# Designing a minibinder for a Pseudooceanicola phosphatase domain

The target is a phosphotyrosine protein phosphatase I domain-containing protein from Pseudooceanicola.

Target sequence: MNILVLSPANAARSILLETVLNDLGAGRVSARSAGLTPAGAVHPQALKLLEEEDLDTARARTKPLEDVAEAGEVDILITLDTGPAPLKAAVPGTPARGHWSLPDPAALPEDAWEDGFRAAYDWLKARAERLLDHPVETMDTGEITALLRRIGRA

Starting binder: QRLRRFLRRFARILRYFLRELGRAFAEYAAASDDDDAEEDFRDQVRAIVSMLGSLALRRWLRSQ

The two are predicted to dock like this:
């Protein structure tokens, strides 16, 4: 099952969630992340935090949406933004879509990055755990869409 | 000296989250007649408050 995590810059929140989903869902899901306007590099605090959690950062890279869209159909699309509307990306397939609003910790003052990224990581991990507590690989698109909305509200 | 530095750092963090709340409200106010706009606003506020709360708690525990 292919999950795409989309954020504007693909430097912080979407990198954290991509990495967590691949760790928690190994053998069940394959997560990738992309940006609409990707930053030049993954945020160093994101990499530091993931390494502290002993998570695999080998694939942590900022990527344009085109690169990940060419790799195959998307079953689940999760958009991360503090904006009012979900990002309306055109992706291959008919994915279940969810929008999880979360402020970008990279926009915090630098002396708050450690605490801010940790707060963002905990928020995202809890939601990834709730998603993967369900048999998403056997659920239909409507069921997954409803689940994503319920998790995003929590 | 320590107290002043703590308050300046917290004020910058609080200012950031107040800006995020202001942005969320402005976007909600501009989205008249959209049933999803209210839910989106509530979701944004909930996430902002949760992240601020977690960050504030972590800083408090470190100051003990």
């Amino acid at each position: 099952m292919n999950i795409l995590v989309l954020s504007p810059a693909n430097a912080a929140r979407s990198i954290l969630l991509e990495t967590v989903l691949n760790d928690l869902g190994a053998g069940r899901v394959s997560a990738r992340s992309a940006g609409l306007t990707p930053a030049g590099a993954v945020h160093p605090q994101a990499l530091k935090l993931l390494e502290e959690e002993d998570l695999d950062t080998a694939r942590a890279r900022t990527k344009p949406l085109e690169d990940v869209a060419e790799a195959g159909e998307v079953d689940i699309l999760i958009t991360l933004d503090t904006g009012p509307a979900p990002l309306k990306a055109a992706v291959p397939g008919t994915p279940a879509r969810g929008h999880w609003s979360l402020p970008d910790p990279a926009a915090l003052p630098e002396d708050a990055w450690e605490d801010g990224f940790r707060a963002a990581y905990d928020w995202l991990k809890a939601r990834a755990e709730r998603l993967l507590d369900h048999p998403v690989e056997t659920m239909d698109t409507g069921e997954i869409t409803a689940l994503l909305r319920r998790i995003g509200r929590a | 000296q320590r107290l002043r530095r703590f308050l300046r750092r917290f004020a910058r963090i609080l200012r950031y989250f107040l800006r995020e709340l202001g942005r969320a409200f402005a976007e909600y106010a501009a989205a008249s007649d959209d049933d999803d706009a209210e839910e989106d606003f509530r979701d944004q506020v909930r996430a902002i408050v949760s992240m601020l709360g977690s960050l504030a708690l972590r800083r408090w525990l470190r100051s003990q």

All structures and binding outcomes here are computed predictions, not laboratory measurements.

## The central nonpolar patch and its edges

Q: Binder E27 touches target P84, while binder L55 rests against target L108, D115 and G116. Is E27->R + L55->K predicted to bind worse than the starting design, our first baseline?

A: Yes, it is worse. No reliable pose emerges. Lysine's charge may suit target L108 poorly, but either mutation could be responsible.

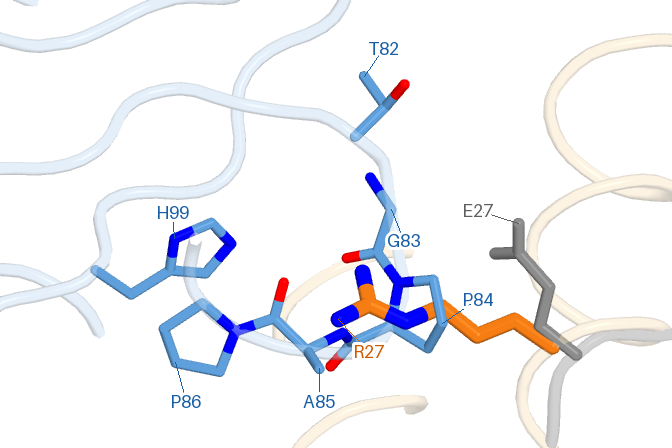
E27->R is overlaid on the baseline pose near target P84 and H99, with the old side chain gray, the new orange and target residues blue. Throughout, dashed lines are the polar contacts of just the one model drawn; only those that persist from model to model count as bonds in the text.

Q: Binder R9 forms a salt bridge with target D111, and binder L55 touches target L108. Does R9->K + L55->F outperform the baseline in predicted binding?

A: No, it underperforms, and its placement is uncertain. Lysine keeps the charge, so crowding by the phenylalanine ring is one possible cause.

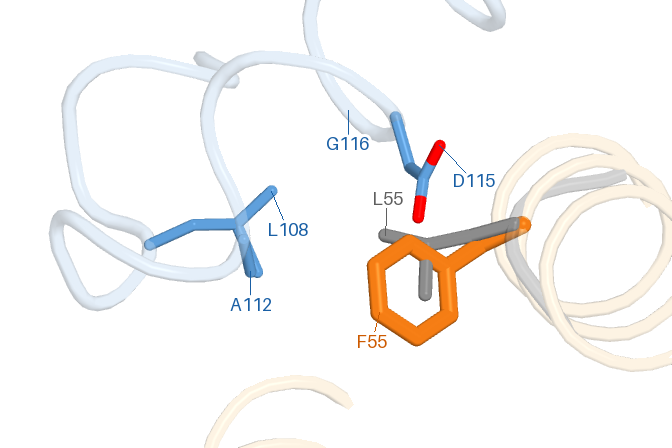
L55->F is shown beside target L108, D115 and G116.

Q: Binder E20 hydrogen-bonds to target T82, binder E27 and D40 touch target P84, and binder M51 meets target P103, P105 and G116. What's the verdict on E20->L + E27->D + D40->Y + M51->L?

A: Favorable: predicted binding improves, and this candidate becomes the baseline. Binder L20 and L51 meet target P103, with the latter also reaching target A119 and A120. Binder D27 still touches target P84, and binder Y40 spreads over target P84, A85, P86 and H99. Leucine and tyrosine plausibly suit this proline-rich surface better than acids, though no mutation is tested alone.

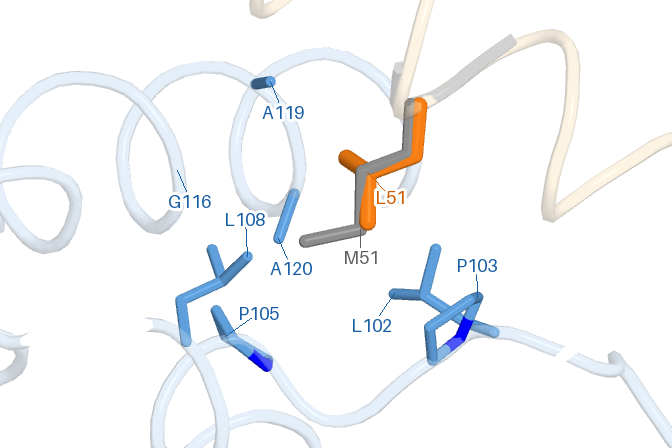
M51->L is shown among target P103, A119 and A120.

Q: Binder I13 touches target A112, and binder L55 touches target L108, D115 and G116. How does I13->P + L55->V compare with the baseline in predicted affinity?

A: It outperforms the baseline and replaces it. Binder P13 meets target P109 and A112, while binder V55 touches only target D115. Binder L20 gains target T82, binder Q44 shifts toward target P84, and binder D27 and L51 lose target P84 and A119, respectively. Proline can bend a helix and valine is shorter than leucine, so the binder may settle differently.

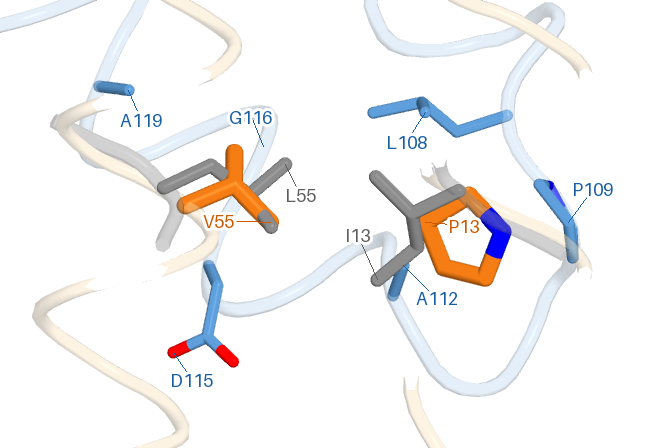
L55->V + I13->P is shown near target P109, A112 and D115.

## The second helix and neighboring contacts

Q: Binder E39 pairs with target R149, binder R46 hydrogen-bonds to target R153's backbone, and binder A47 touches target W123. Binder R58 bridges to target D122 beside D115 and R118. Is it correct that E39->D + R46->W + A47->I + R58->H is predicted to outperform the baseline?

A: Incorrect; it binds far worse in the prediction, with no dependable pose. Isoleucine may crowd target W123, and mostly neutral histidine is a poor salt-bridge partner.

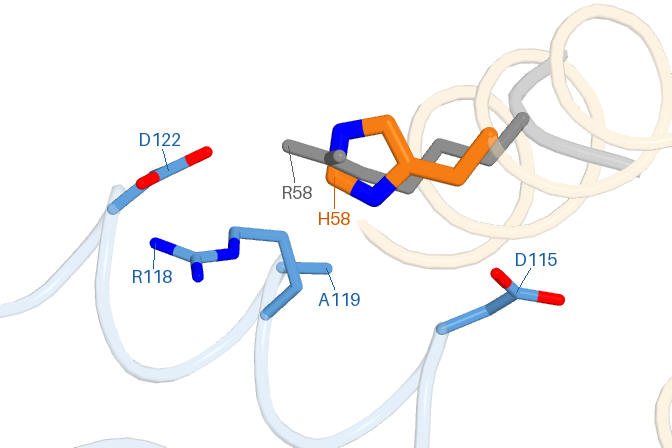
R58->H is shown near target D115, R118 and D122.

Q: Binder Y16 touches target A107 and L108, binder Y40 covers target P84 and P86, binder D43 pairs with target R149, and binder L51 meets target L102, P103 and W123. Is Y16->M + Y40->Q + D43->W + L51->V expected to bind worse?

A: Yes, far worse. Its contacts are uncertain, but removing both tyrosines and shortening the leucine probably sacrifices nonpolar packing.

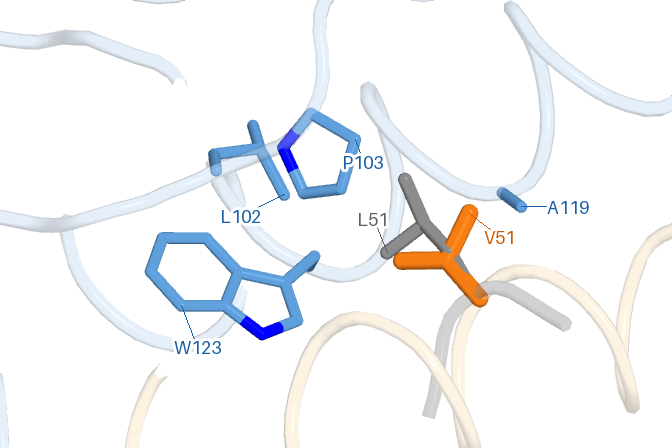
L51->V is overlaid on the baseline pose near target L102, P103 and W123.

Q: Binder R12, Y40, A47 and R58 contact target P109, P84, W123 and D122, respectively. Does R12->D + Y40->H + A47->E + R58->N outperform the baseline in modelled binding?

A: No, it underperforms badly and cannot be placed reliably. Added negative charge may be unwelcome near the target's acidic helix and W123.

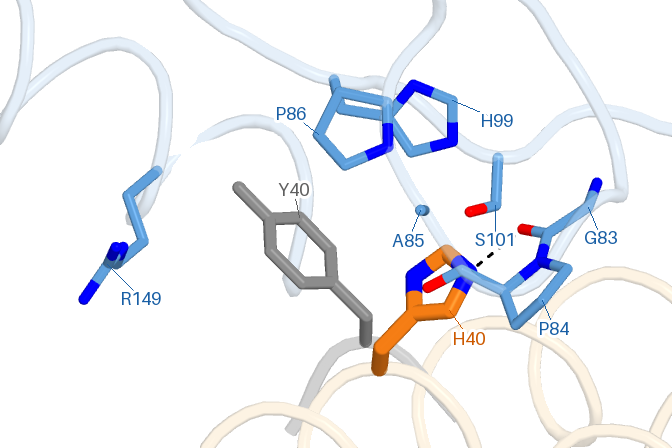
Y40->H is shown beside target P84, P86 and H99.

Q: Binder F17 touches target L108, binder L20 meets target T82 and P103, and binder V55 and R58 lean on target D115. What's the verdict on F17->T + L20->F + V55->M + R58->M?

A: Unfavorable, with much weaker predicted binding. Binder T17 makes no lasting contact, while binder F20 and M55 reach target L108. Binder M58 stays against target D115 and R118 but cannot bridge to target D122. Gains elsewhere, including a salt bridge from binder R12 to target D111, apparently fail to offset the losses.

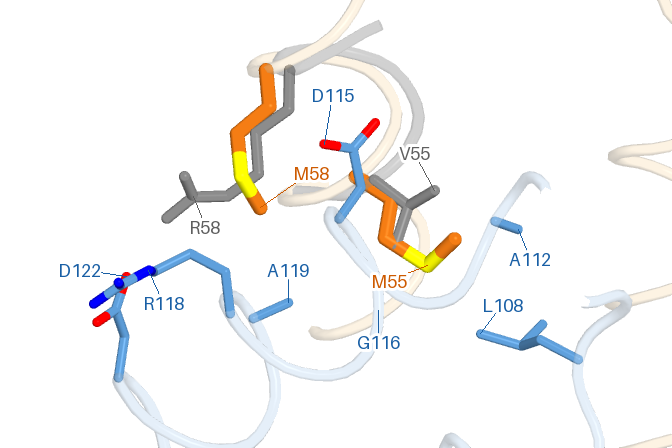
R58->M + V55->M is shown near target L108, D115 and D122.

Q: Binder Q44 hydrogen-bonds to target T82's backbone, binder S50 grazes target W123, and binder R58 and R59 pair with target D122 and D111. How does Q44->M + S50->Y + R58->N + R59->Y compare in predicted affinity?

A: It falls far short of the baseline. No clear pose results; losing the hydrogen bond and salt bridges is a plausible cause.

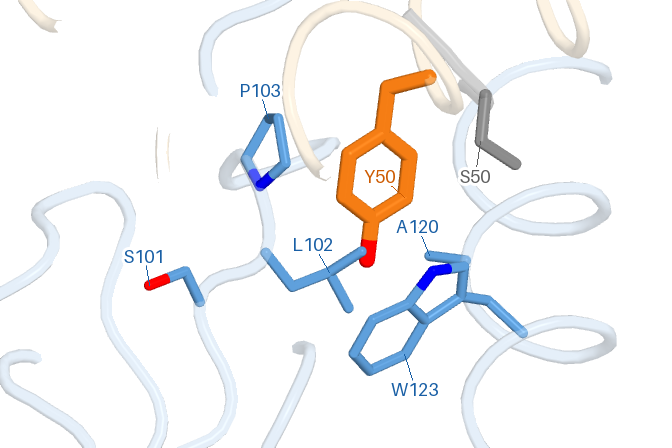
S50->Y is overlaid on the baseline pose near target P103 and W123.

Q: Binder F17 and L51 touch target L108 and P103, while binder R58 and R62 pair with target D122 and D115. Is it correct that F17->I + L51->M + R58->K + R62->D improves predicted binding?

A: Incorrect; it underperforms greatly, and its pose is unresolved. Binder D62 may repel target D115, although the other mutations could contribute.

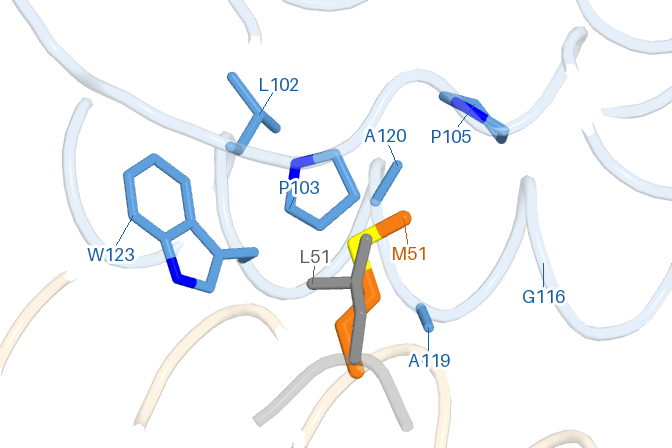
L51->M is shown among target L102, P103 and W123.

## The charged rims

Q: Binder R12 touches target P109, binder F41 skims target P84, and binder E39 and R58 pair with target R149 and D122. Is R12->M + E39->G + F41->E + R58->Y predicted to bind worse?

A: Yes, much worse, with no trustworthy pose. Salt-bridge partners disappear, and glycine may loosen the binder's second helix.

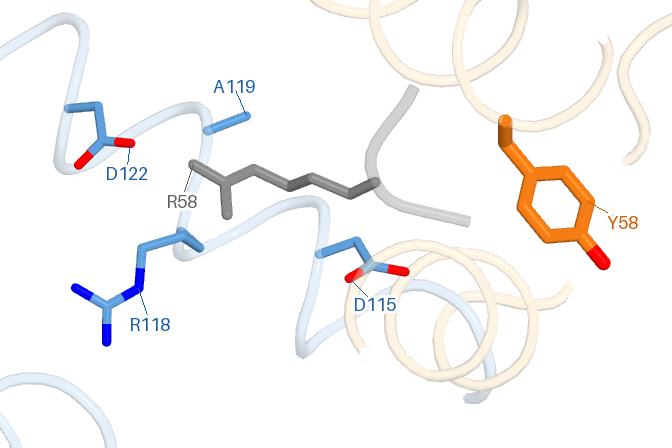
R58->Y is overlaid on the baseline pose near target R118 and D122.

Q: Binder E39 pairs with target R149, and binder S54 just brushes target A119. Does E39->D + S54->N outperform the baseline in predicted binding?

A: No, they perform alike, so the baseline stays. Binder D39 keeps the salt bridge and binder N54 rests on target A119. Either acid seems adequate at binder position 39.

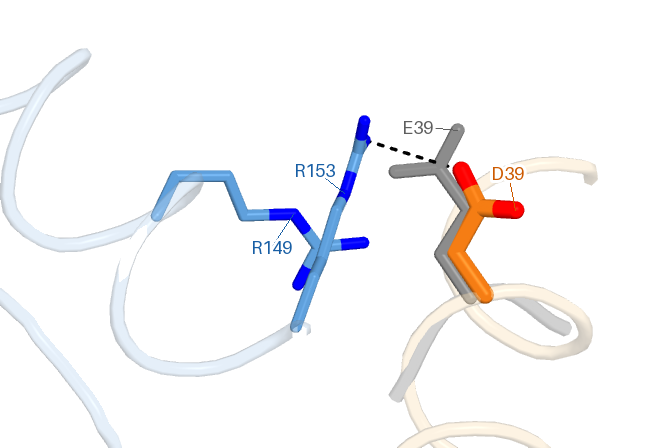
E39->D is shown beside target R149 and R153.

Q: Binder R12 touches target P109, binder S50 grazes target W123, and binder E39 and R62 pair with target R149 and D115. What's the verdict on R12->Q + E39->D + S50->P + R62->A?

A: Unfavorable, with far weaker predicted binding and uncertain contacts. Since the previous candidate tolerates E39->D, suspicion falls on the mid-helix proline and the lost arginines.

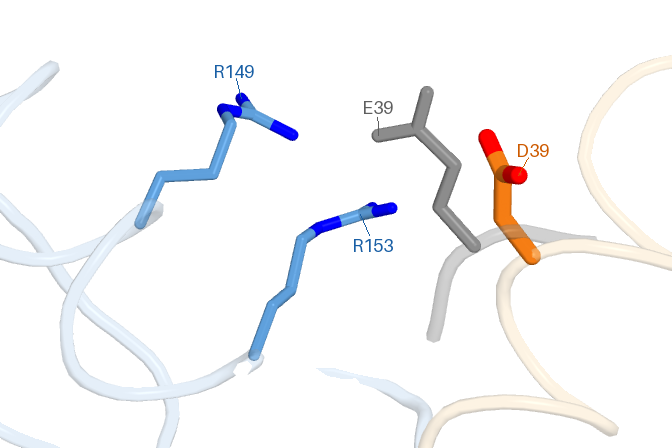
This candidate's E39->D is shown with target R149 and R153.

Q: Binder E39, A47, I48 and R58 contact target R149, W123, P103 and D122, respectively. How does E39->D + A47->S + I48->Q + R58->S compare in computed affinity?

A: It falls far below the baseline and has no convincing pose. Polar side chains probably suit the nonpolar center poorly, and serine cannot replace arginine's salt bridge.

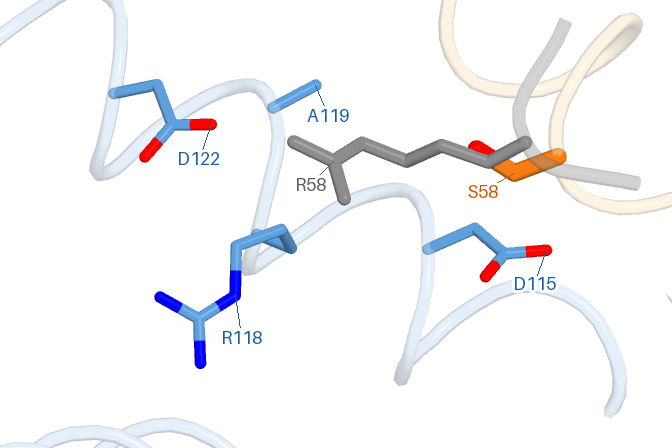
R58->S is shown near target D115, R118 and D122.

Q: Binder F41 skims target P84, while binder E39, R59 and R62 pair with target R149, D111 and D115. Is it correct that E39->Q + F41->I + R59->N + R62->K improves predicted binding?

A: Incorrect; it underperforms by a wide margin. Its placement is unclear, but neutralizing binder E39 and R59 may weaken attraction at both rims.

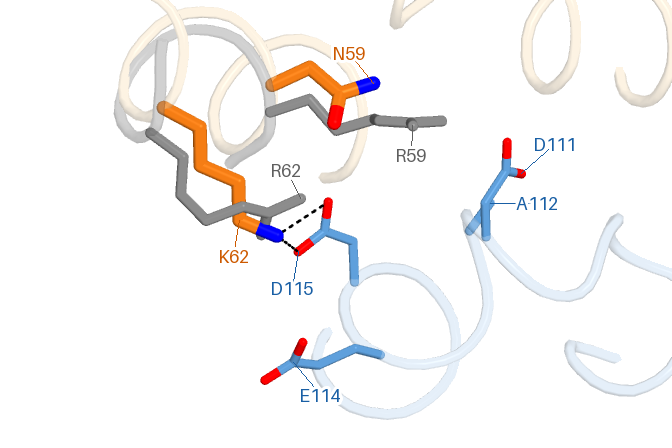
R59->N + R62->K is shown near target D111, E114 and D115.

Q: Binder D43 pairs with target R149 and touches target R153, while binder G22, R23 and Q64 make no lasting target contact. Is G22->A + R23->S + D43->N + Q64->R predicted to bind worse?

A: No, it is better, and becomes the baseline. Binder N43 loses the salt bridge but still touches target R153, which binder E39 now also meets. The other new residues make no steady contact. These contacts do not clearly explain the gain; alanine may stabilize the first helix.

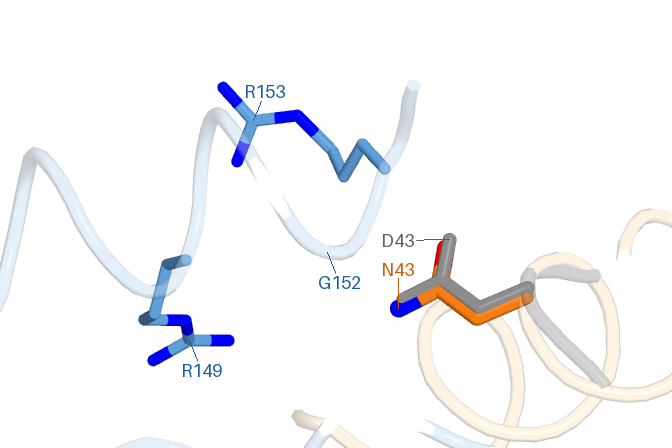
D43->N is shown beside target R149, G152 and R153.

## The whole interface

This last candidate is the best overall, with a confidently modelled interface and far better predicted binding than the start. It carries I13->P + E20->L + G22->A + R23->S + E27->D + D40->Y + D43->N + M51->L + L55->V + Q64->R.

Final binder: QRLRRFLRRFARPLRYFLRLLASAFADYAAASDDDDAEEYFRNQVRAIVSLLGSVALRRWLRSR

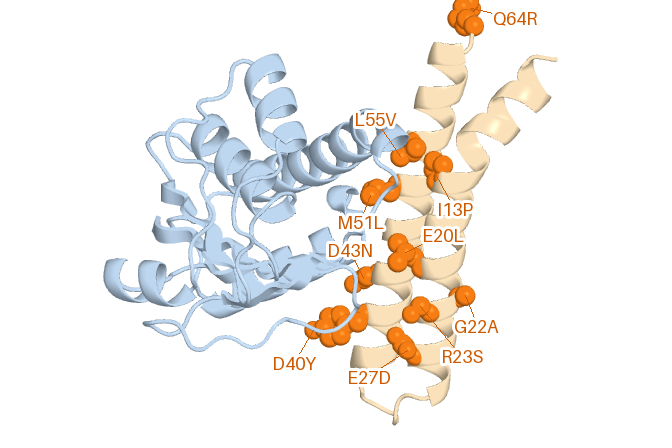
The final complex shows the target in pale blue, the binder in pale orange and side chains changed from the start as orange spheres.

Because mutations come in groups, individual preferences remain inferences. The predictions favor a nonpolar center: aromatic binder Y16 and F17 against target L108, aliphatic binder L20, I48 and L51 around target P103, small binder A47 against target W123, and binder Y40 over target P84 and P86. Compact binder P13 and V55 fit beside target A112 and D115.

Around that center, they favor complementary charges. Binder R58, R59 and R62 engage the target's acidic D111, E114, D115 and D122, while binder D36 and E39 pair with target R149. Binder Q44 and R46 hydrogen-bond to the target backbone.

The predictions argue against replacing those arginines, adding polar residues to the center, putting bulky or charged residues at binder positions 47 and 55, or introducing proline or glycine into the second helix.